Interviewer: What is the target?

Designer: It is a protein from Pyrodictiaceae containing a molybdopterin-guanine dinucleotide biosynthesis protein B (MobB) domain. The sequence used may cover just one domain.

Interviewer: The target sequence is MQLVLLAGSGSGVGKTLLGTMLVEELRRRGLRVGVVKHVHHGVDYRVKDTGRYLEAGASRVVAAGPGEYMLVEPAALGFWDAVRLLGEVDVAVVEGFRLHIGEAVSKGGCVVYIDASRAEPLARGRLVEACPGCLGAALEAVLGLLGEGGCSVGEV

The starting design, a 66-residue minibinder, is MSDEELEEEFAEEAEMFLEGVNVPNFKVKVEDGELVIEIEIDNPEDKEIILRILKLIWEDYKEENQ

Modelled complex:
């Protein structure tokens, strides 16, 4: 499995946009792609009925649809635990967990850090420093690394 | 969290990062409440990106503890 962690210097710098561009291209290449998103204020479902059941103290909630489902479990989840929950994927795309960049890199992962103060991307080894105005070039650098197997994580 | 405890947590992250990017010689330590990082990097482009990302991670650690 390969891993790419997307971090940024602030909100709205383009992490999700770059992440979705990356997922779309990897899927077009026939790869299985998982996504982990680190959230600070709770997951998006909290404003819906599932959130009401959790506030009432439900141990687990399942929202079942015709073509998808969501399981909500009120538990803290560590960085590698979240990655392992993706199951069998070729690439894990991690949005956030910016305090775990060293841990991700130490296991062989690649990191893209989006910095609003940059005008051009800089790529070196498993590190890519990107900018909001250069996400296309950053995407190409990351795809190059992935194509070489350069973001392969060790046993986690 | 005290400033020294924060610096010690970041020191562990910095060591993992520097090992992960194959920096051959580095020392990370907290002395007298100061975080000291000594790095030998021959290639200037490697030095630039490594130091910038380390600085950004350190700024993230400080923000999370304000």
């Amino acid at each position: 499995m390969q891993l790419v962690l997307l971090a940024g210097s602030g909100s709205g710098v383009g992490k999700t946009l770059l992440g979705t561009m990356l997922v779309e291209e990897l899927r077009r290449r026939g790869l299985r792609v998982g996504v982990v998103k680190h959230v600070h204020h709770g997951v998006d479902y909290r404003v819906k009925d599932t959130g009401r059941y959790l506030e009432a103290g439900a141990s687990r909630v399942v929202a079942a649809g015709p073509g998808e489902y969501m399981l909500v479990e009120p538990a803290a989840l560590g960085f590698w635990d979240a990655v392992r929950l993706l199951g069998e994927v070729d690439v894990a795309v991690v949005e956030g967990f910016r305090l775990h960049i060293g841990e991700a890199v130490s296991k062989g992962g690649c990191v893209v850090y989006i910095d609003a103060s940059r005008a051009e991307p800089l790529a070196r080894g498993r590190l890519v420093e990107a900018c909001p105005g250069c996400l296309g070039a950053a995407l190409e650098a990351v795809l190059g690394l992935l194509g070489e197997g350069g973001c392969s994580v060790g046993e986690v | 969290m005290s400033d020294e405890e924060l610096e010690e947590e970041f020191a562990e992250e910095a060591e993992m990062f520097l090992e992960g990017v194959n920096v051959p010689n580095f020392k990370v330590k907290v002395e007298d409440g100061e975080l000291v990082i000594e790095i030998e990097i021959d290639n200037p482009e490697d030095k630039e990106i490594i130091l910038r990302i380390l600085k950004l991670i350190w700024e993230d650690y400080k923000e999370e503890n304000q």

Where does it sit?

Designer: Its two helices lie across a hydrophobic patch formed by the target's Ile101, Val105, Tyr113 and Leu127, bordered by charged residues such as Arg98, Asp115, Arg124 and Glu129. All structures and binding effects here come from computation, not measurement.

Interviewer: The first trial is F17W/I50E/L56A. What do the original residues do?

Designer: The binder's Phe17 rests on target Ile101, Val105 and Leu127, Ile50 grazes Leu127, and Leu56 lies against Tyr113. The combination is predicted to diminish binding. No reliable pose emerges, and the mutations cannot be judged separately.

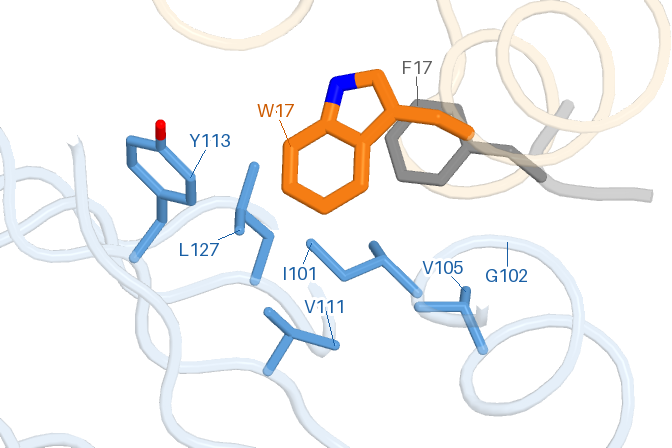
F17W near Ile101, Val105 and Leu127, with the old side chain gray, the new one orange and target residues blue. These views use one predicted model apiece and draw its polar contacts as dashes; the description keeps to bonds found in a majority of the models.

Interviewer: What about E13I/I49L/L56F?

Designer: Binder Glu13 hydrogen-bonds to the target backbone at Ile101 and Gly102, Ile49 nestles among Leu122, Arg124 and Leu127 through Glu129, and Leu56 meets Tyr113. This set is predicted to destabilize the complex severely. The pose is uncertain, though isoleucine's inability to make Glu13's hydrogen bonds may contribute.

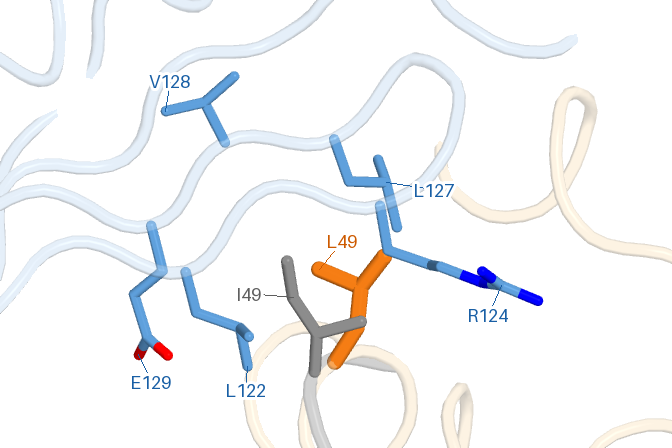
I49L overlaid on the earlier design's pose, near target Leu122, Arg124 and Leu127.

Interviewer: And M16Q alone?

Designer: The binder's Met16 covers target Gly102 and Glu103. Glutamine there is predicted to diminish binding. Without a dependable pose, I can only infer that a polar amide suits this surface less than a hydrophobic side chain.

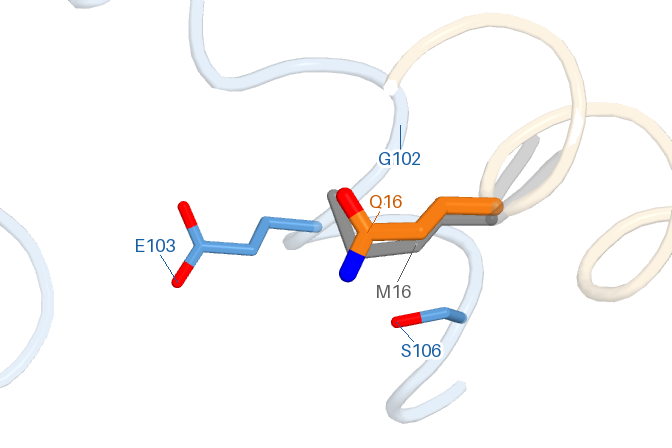
M16Q beside target Gly102, Glu103 and Ser106.

Interviewer: How does D46Q fare?

Designer: Binder Asp46 forms a salt bridge with target Arg124. The mutation is predicted to destabilize the complex. Its placement is unclear, but losing the negative charge is a plausible cause.

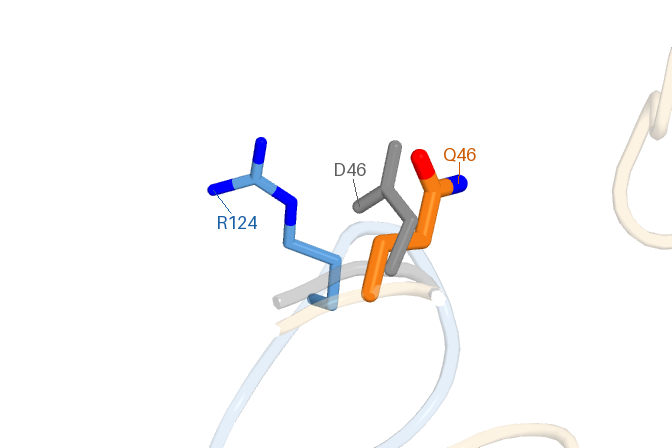
D46Q beside target Arg124.

Interviewer: What happens with I49P?

Designer: Ile49, in the binder's second helix, sits against target Leu122, Arg124 and Leu127 through Glu129. Proline is predicted to diminish binding sharply. No trustworthy pose results. Proline lacks a backbone amide hydrogen, so it probably distorts the helix as well as sacrificing packing.

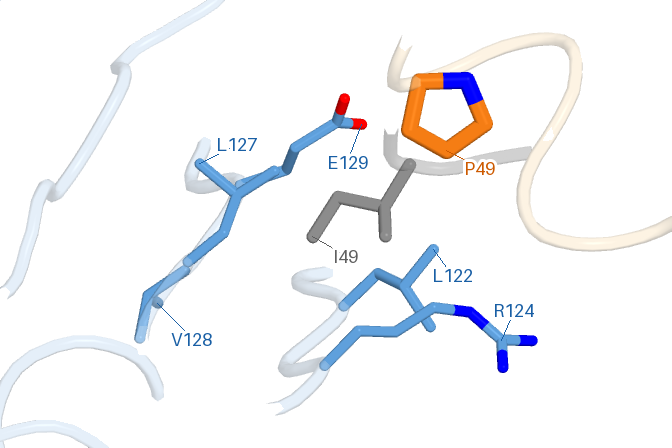
I49P among target Leu122, Arg124, Leu127, Val128 and Glu129.

Interviewer: And N43D?

Designer: Asn43, in a binder loop, only brushes target Arg124. Aspartate is predicted to stabilize the complex greatly, and this design becomes the running best. Asp43 makes a salt bridge with Arg124. The shape hardly changes, so the added charge is the likely reason.

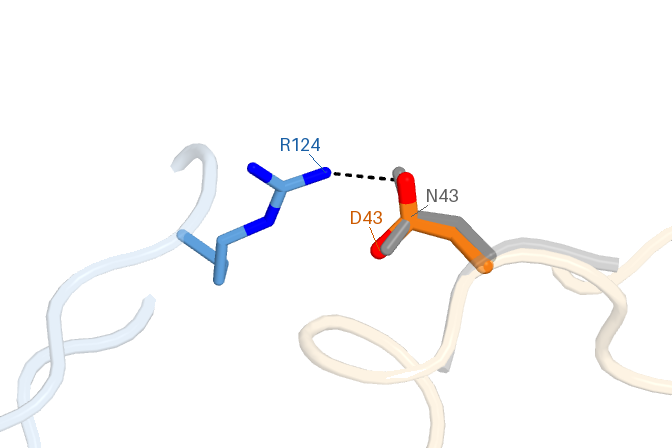
N43D beside target Arg124.

Interviewer: With Asp43 in place, what does V21L do?

Designer: Binder Val21 touches target Leu127. Predicted binding is essentially unchanged, so valine stays. Leucine also reaches Val105, and the binder's Phe17 gains contact there too, but the extra packing apparently adds little.

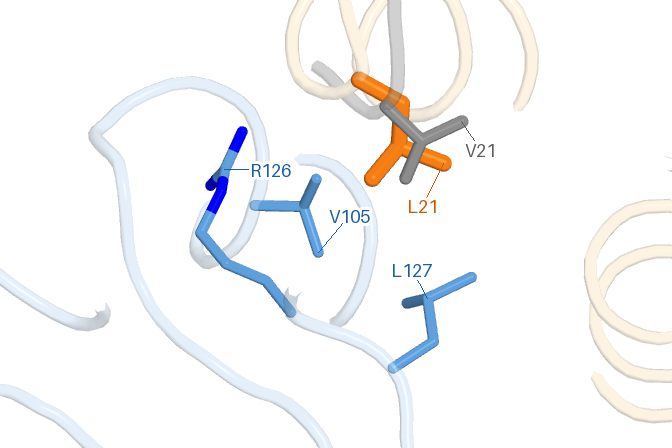
V21L near target Val105, Arg126 and Leu127.

Interviewer: What about I53Q?

Designer: The binder's Ile53 also leans on target Leu127. This mutation is predicted to destabilize the complex. Glutamine keeps that contact, reaches Glu129 and hydrogen-bonds to the Val128 backbone. Those gains may not repay the cost of stripping water from a polar group beside a hydrophobic patch.

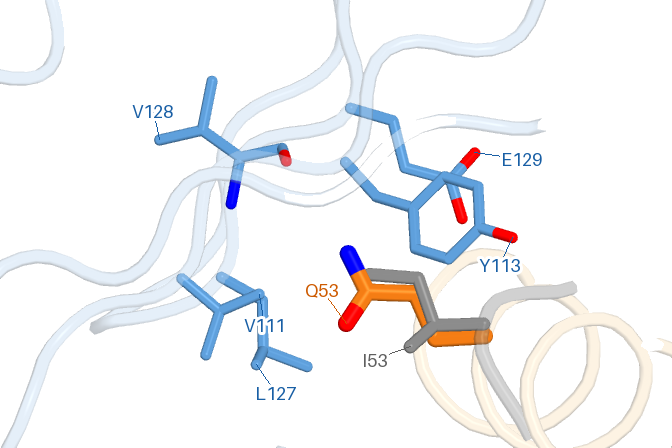
I53Q near target Leu127, Val128 and Glu129.

Interviewer: And L56Y?

Designer: In the running best, binder Leu56 contacts target Tyr113 and Asp115. Tyrosine is predicted to boost binding and is carried forward. It keeps those contacts, extends to Glu129 and hydrogen-bonds to both Asp115 and Glu129. A ring tipped with a hydroxyl seems well suited to this boundary between aromatic and acidic residues, even though the binder's Glu48 loses its salt bridge to target Arg118.

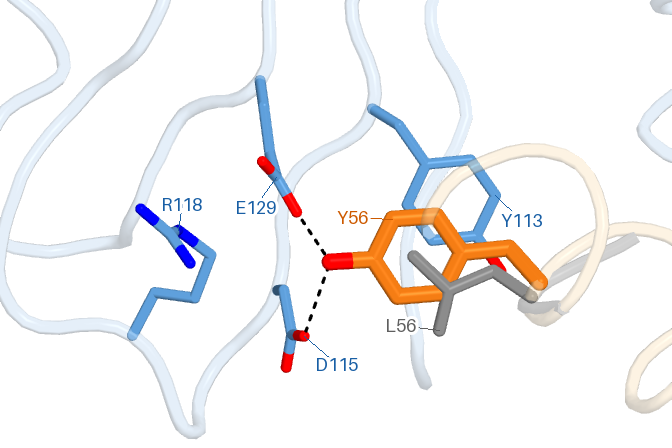
L56Y among target Tyr113, Asp115 and Glu129.

Interviewer: How does M16L/D46A/D60F compare with that design?

Designer: Binder Met16 covers target Gly102 and Glu103, Asp46 pairs with Arg124, and Asp60 has a salt bridge to Arg98 and a hydrogen bond to Tyr113. Together the mutations are predicted to destabilize the complex substantially. Leu16 touches Gly102 and Ser106, while Ala46 and Phe60 merely rest against the arginines. The lost polar bonds are the likely cost, though this trial cannot divide the blame.

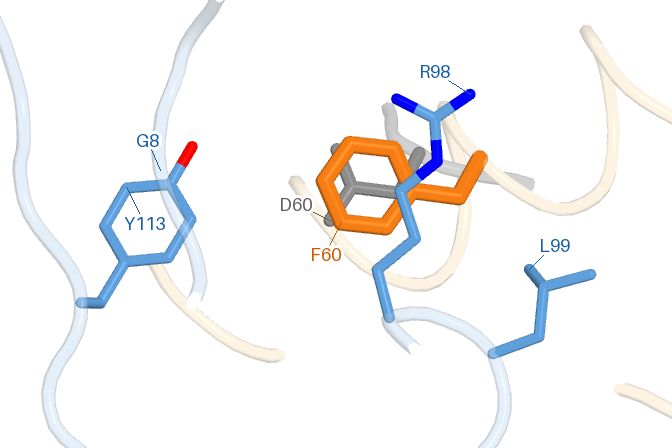
D60F near target Arg98, Leu99 and Tyr113.

Interviewer: What about Y56V?

Designer: Binder Tyr56 lies on target Tyr113 and hydrogen-bonds to Asp115 and Glu129. Valine is predicted to diminish binding drastically. The pose is unresolved, but a short side chain with no hydroxyl presumably cannot span those residues, and valine is also a poorer helix former.

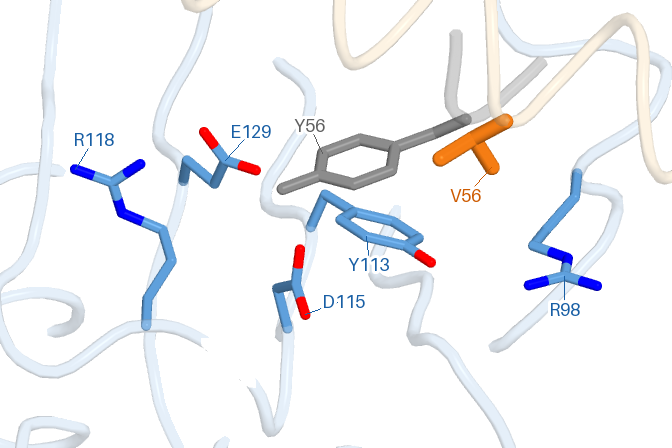
Y56V near target Tyr113, Asp115 and Glu129.

Interviewer: And D46E/I49V/Y61G?

Designer: The binder's Asp46 pairs with target Arg124, Ile49 sits between Leu122 and Leu127, and Tyr61 both contacts Leu99 and hydrogen-bonds to its backbone. The changes are predicted to destabilize the complex heavily. There is no credible pose to inspect. Glycine removes Tyr61's side chain and may loosen the helix, but any of these mutations could contribute.

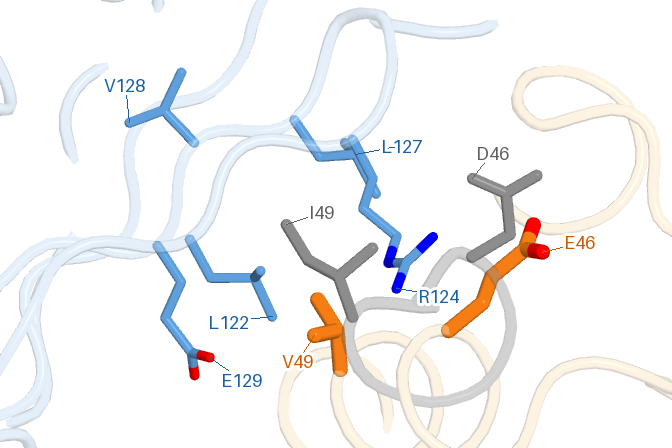
I49V and D46E near target Leu122, Arg124 and Leu127.

Interviewer: What does M16L/I53M/I57M do?

Designer: Binder Met16 lies over target Gly102 and Glu103, Ile53 over Leu127, and Ile57 over Ile101. This combination is predicted to boost binding, and all three mutations enter the running best. The old contacts remain, while Leu16 adds Ser106 and Met53 adds Tyr113. Reshaped hydrophobic side chains may fit the surface more closely, but none earns individual credit. M16L also appeared in an unfavorable combination earlier.

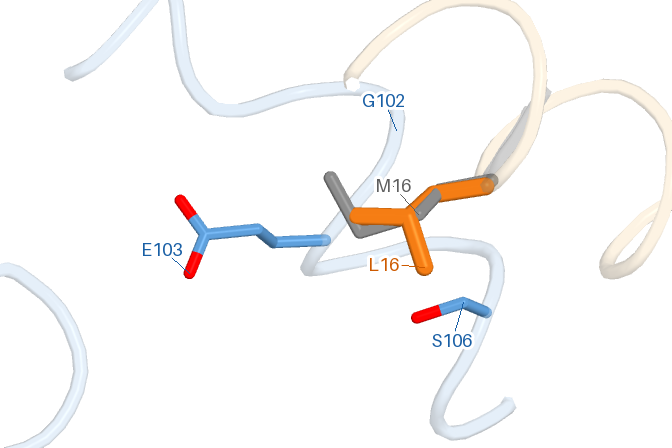
M16L beside target Gly102, Glu103 and Ser106.

Interviewer: From there, what about D46A/I49A/D60F?

Designer: Binder Asp46 pairs with target Arg124, Ile49 contacts Leu122, Arg124, Leu127 and Glu129, and Asp60 bonds to Arg98 and Tyr113. The set is predicted to diminish binding. Ala46 loses the salt bridge, and Ala49 only skims Arg124 and Glu129. Phe60 spreads over Ala7, Gly8, Arg98, Ile101 and Tyr113, which apparently does not compensate for the losses.

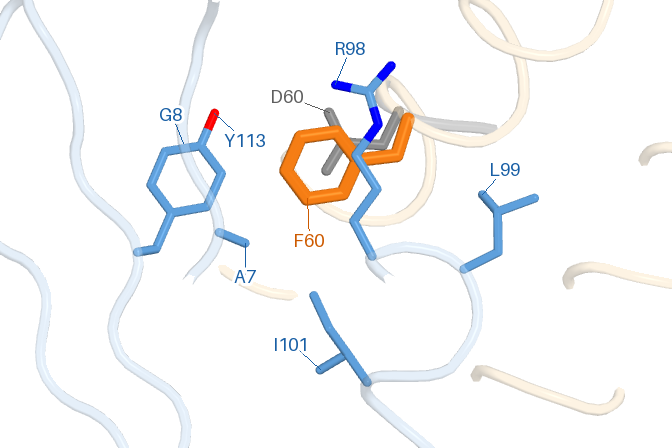
D60F among target Ala7, Gly8, Arg98, Ile101 and Tyr113.

Interviewer: And D60F by itself?

Designer: It replaces the binder aspartate that links target Arg98 and Tyr113. Alone, it is predicted to destabilize the complex. The ring touches Ala7, Arg98, Ile101 and Tyr113 but makes neither the salt bridge nor the hydrogen bond. Those bonds seem to be worth more than added bulk, which fits both combinations containing D60F.

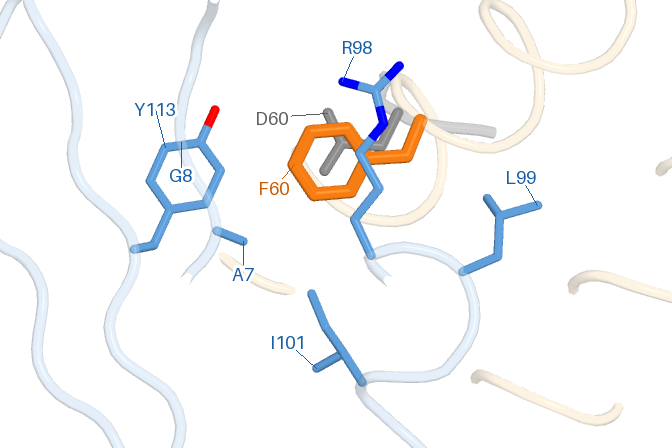
D60F near target Ala7, Arg98, Ile101 and Tyr113.

Interviewer: How about E13K/R52H/Y56N?

Designer: Binder Glu13 hydrogen-bonds to the target backbone from Ile101 to Glu103, despite sharing Glu103's charge. Arg52 pairs with Glu129 but lies near the positive Arg118, and Tyr56 bonds to Asp115 and Glu129. Changing them is predicted to diminish binding. Lys13 pairs with Glu103, His52 hydrogen-bonds to Asp115 and Glu129, and Asn56 retains Tyr113 and Asp115. Relieving repulsion may not make up for losing the backbone bonds, Arg52's salt bridge and tyrosine's reach.

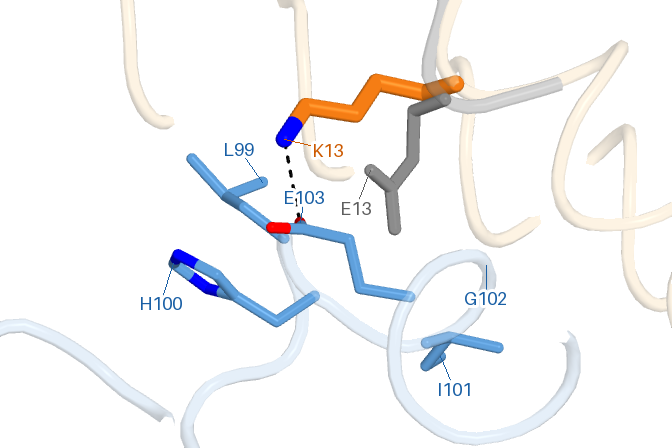
E13K near target Ile101, Gly102 and Glu103.

Interviewer: And I49V/M53R/E63D?

Designer: The binder's Ile49 contacts target Leu122, Arg124, Leu127 and Glu129, Met53 lies on Tyr113 and Leu127, and Glu63 pairs with Arg98. These mutations are predicted to destabilize the complex markedly. Val49 keeps the same neighbors, Arg53 gives up Leu127 and forms a salt bridge with Glu129, and the shorter Asp63 scarcely reaches Arg98. As with I53Q, polarity at position 53 may be costly, although it is not isolated here.

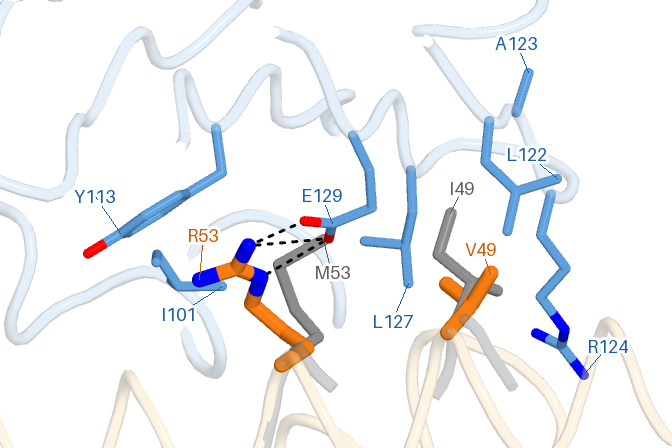
I49V and M53R near target Tyr113, Leu122, Leu127 and Glu129.

Interviewer: Which design is best overall?

Designer: The one carrying M16L/N43D/I53M/L56Y/I57M. It is predicted to bind far better than the start, and its interface is modelled with confidence.

Its sequence is MSDEELEEEFAEEAELFLEGVNVPNFKVKVEDGELVIEIEIDDPEDKEIILRMLKYMWEDYKEENQ

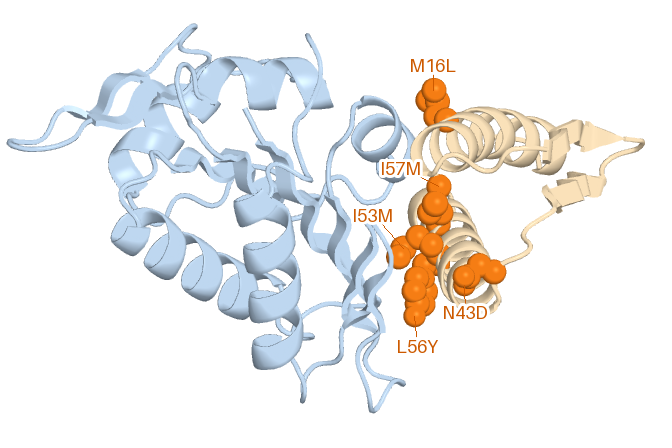
The whole final complex, with the target pale blue, the binder pale orange and side chains that differ from the start as orange spheres.

Interviewer: So what does this target want from a binder?

Designer: The predictions favor a hydrophobic center with well-placed polar groups around it. Binder Phe17, Val21, Ile49, Met53 and Met57 cover the target surface around Ile101, Val105 and Leu127, with Leu16 over the neighboring helix. At position 56, they favor tyrosine, which packs against target Tyr113 while bonding to Asp115 and Glu129.

They also favor acids facing the target's arginines: Asp43 and Asp46 at Arg124, and Asp60 at Arg98, joined in the model by Glu63 and Glu64. Binder Glu13 and Tyr61 hydrogen-bond to the target backbone, though neither is tested alone.

They disfavor polar residues at binder positions 16 and 53, proline at 49, valine at 56, and removing the charge at 46 or 60. Extra contacts alone are a poor guide, since a new hydrogen bond or a larger ring can come with weaker predicted binding when it replaces better-matched chemistry.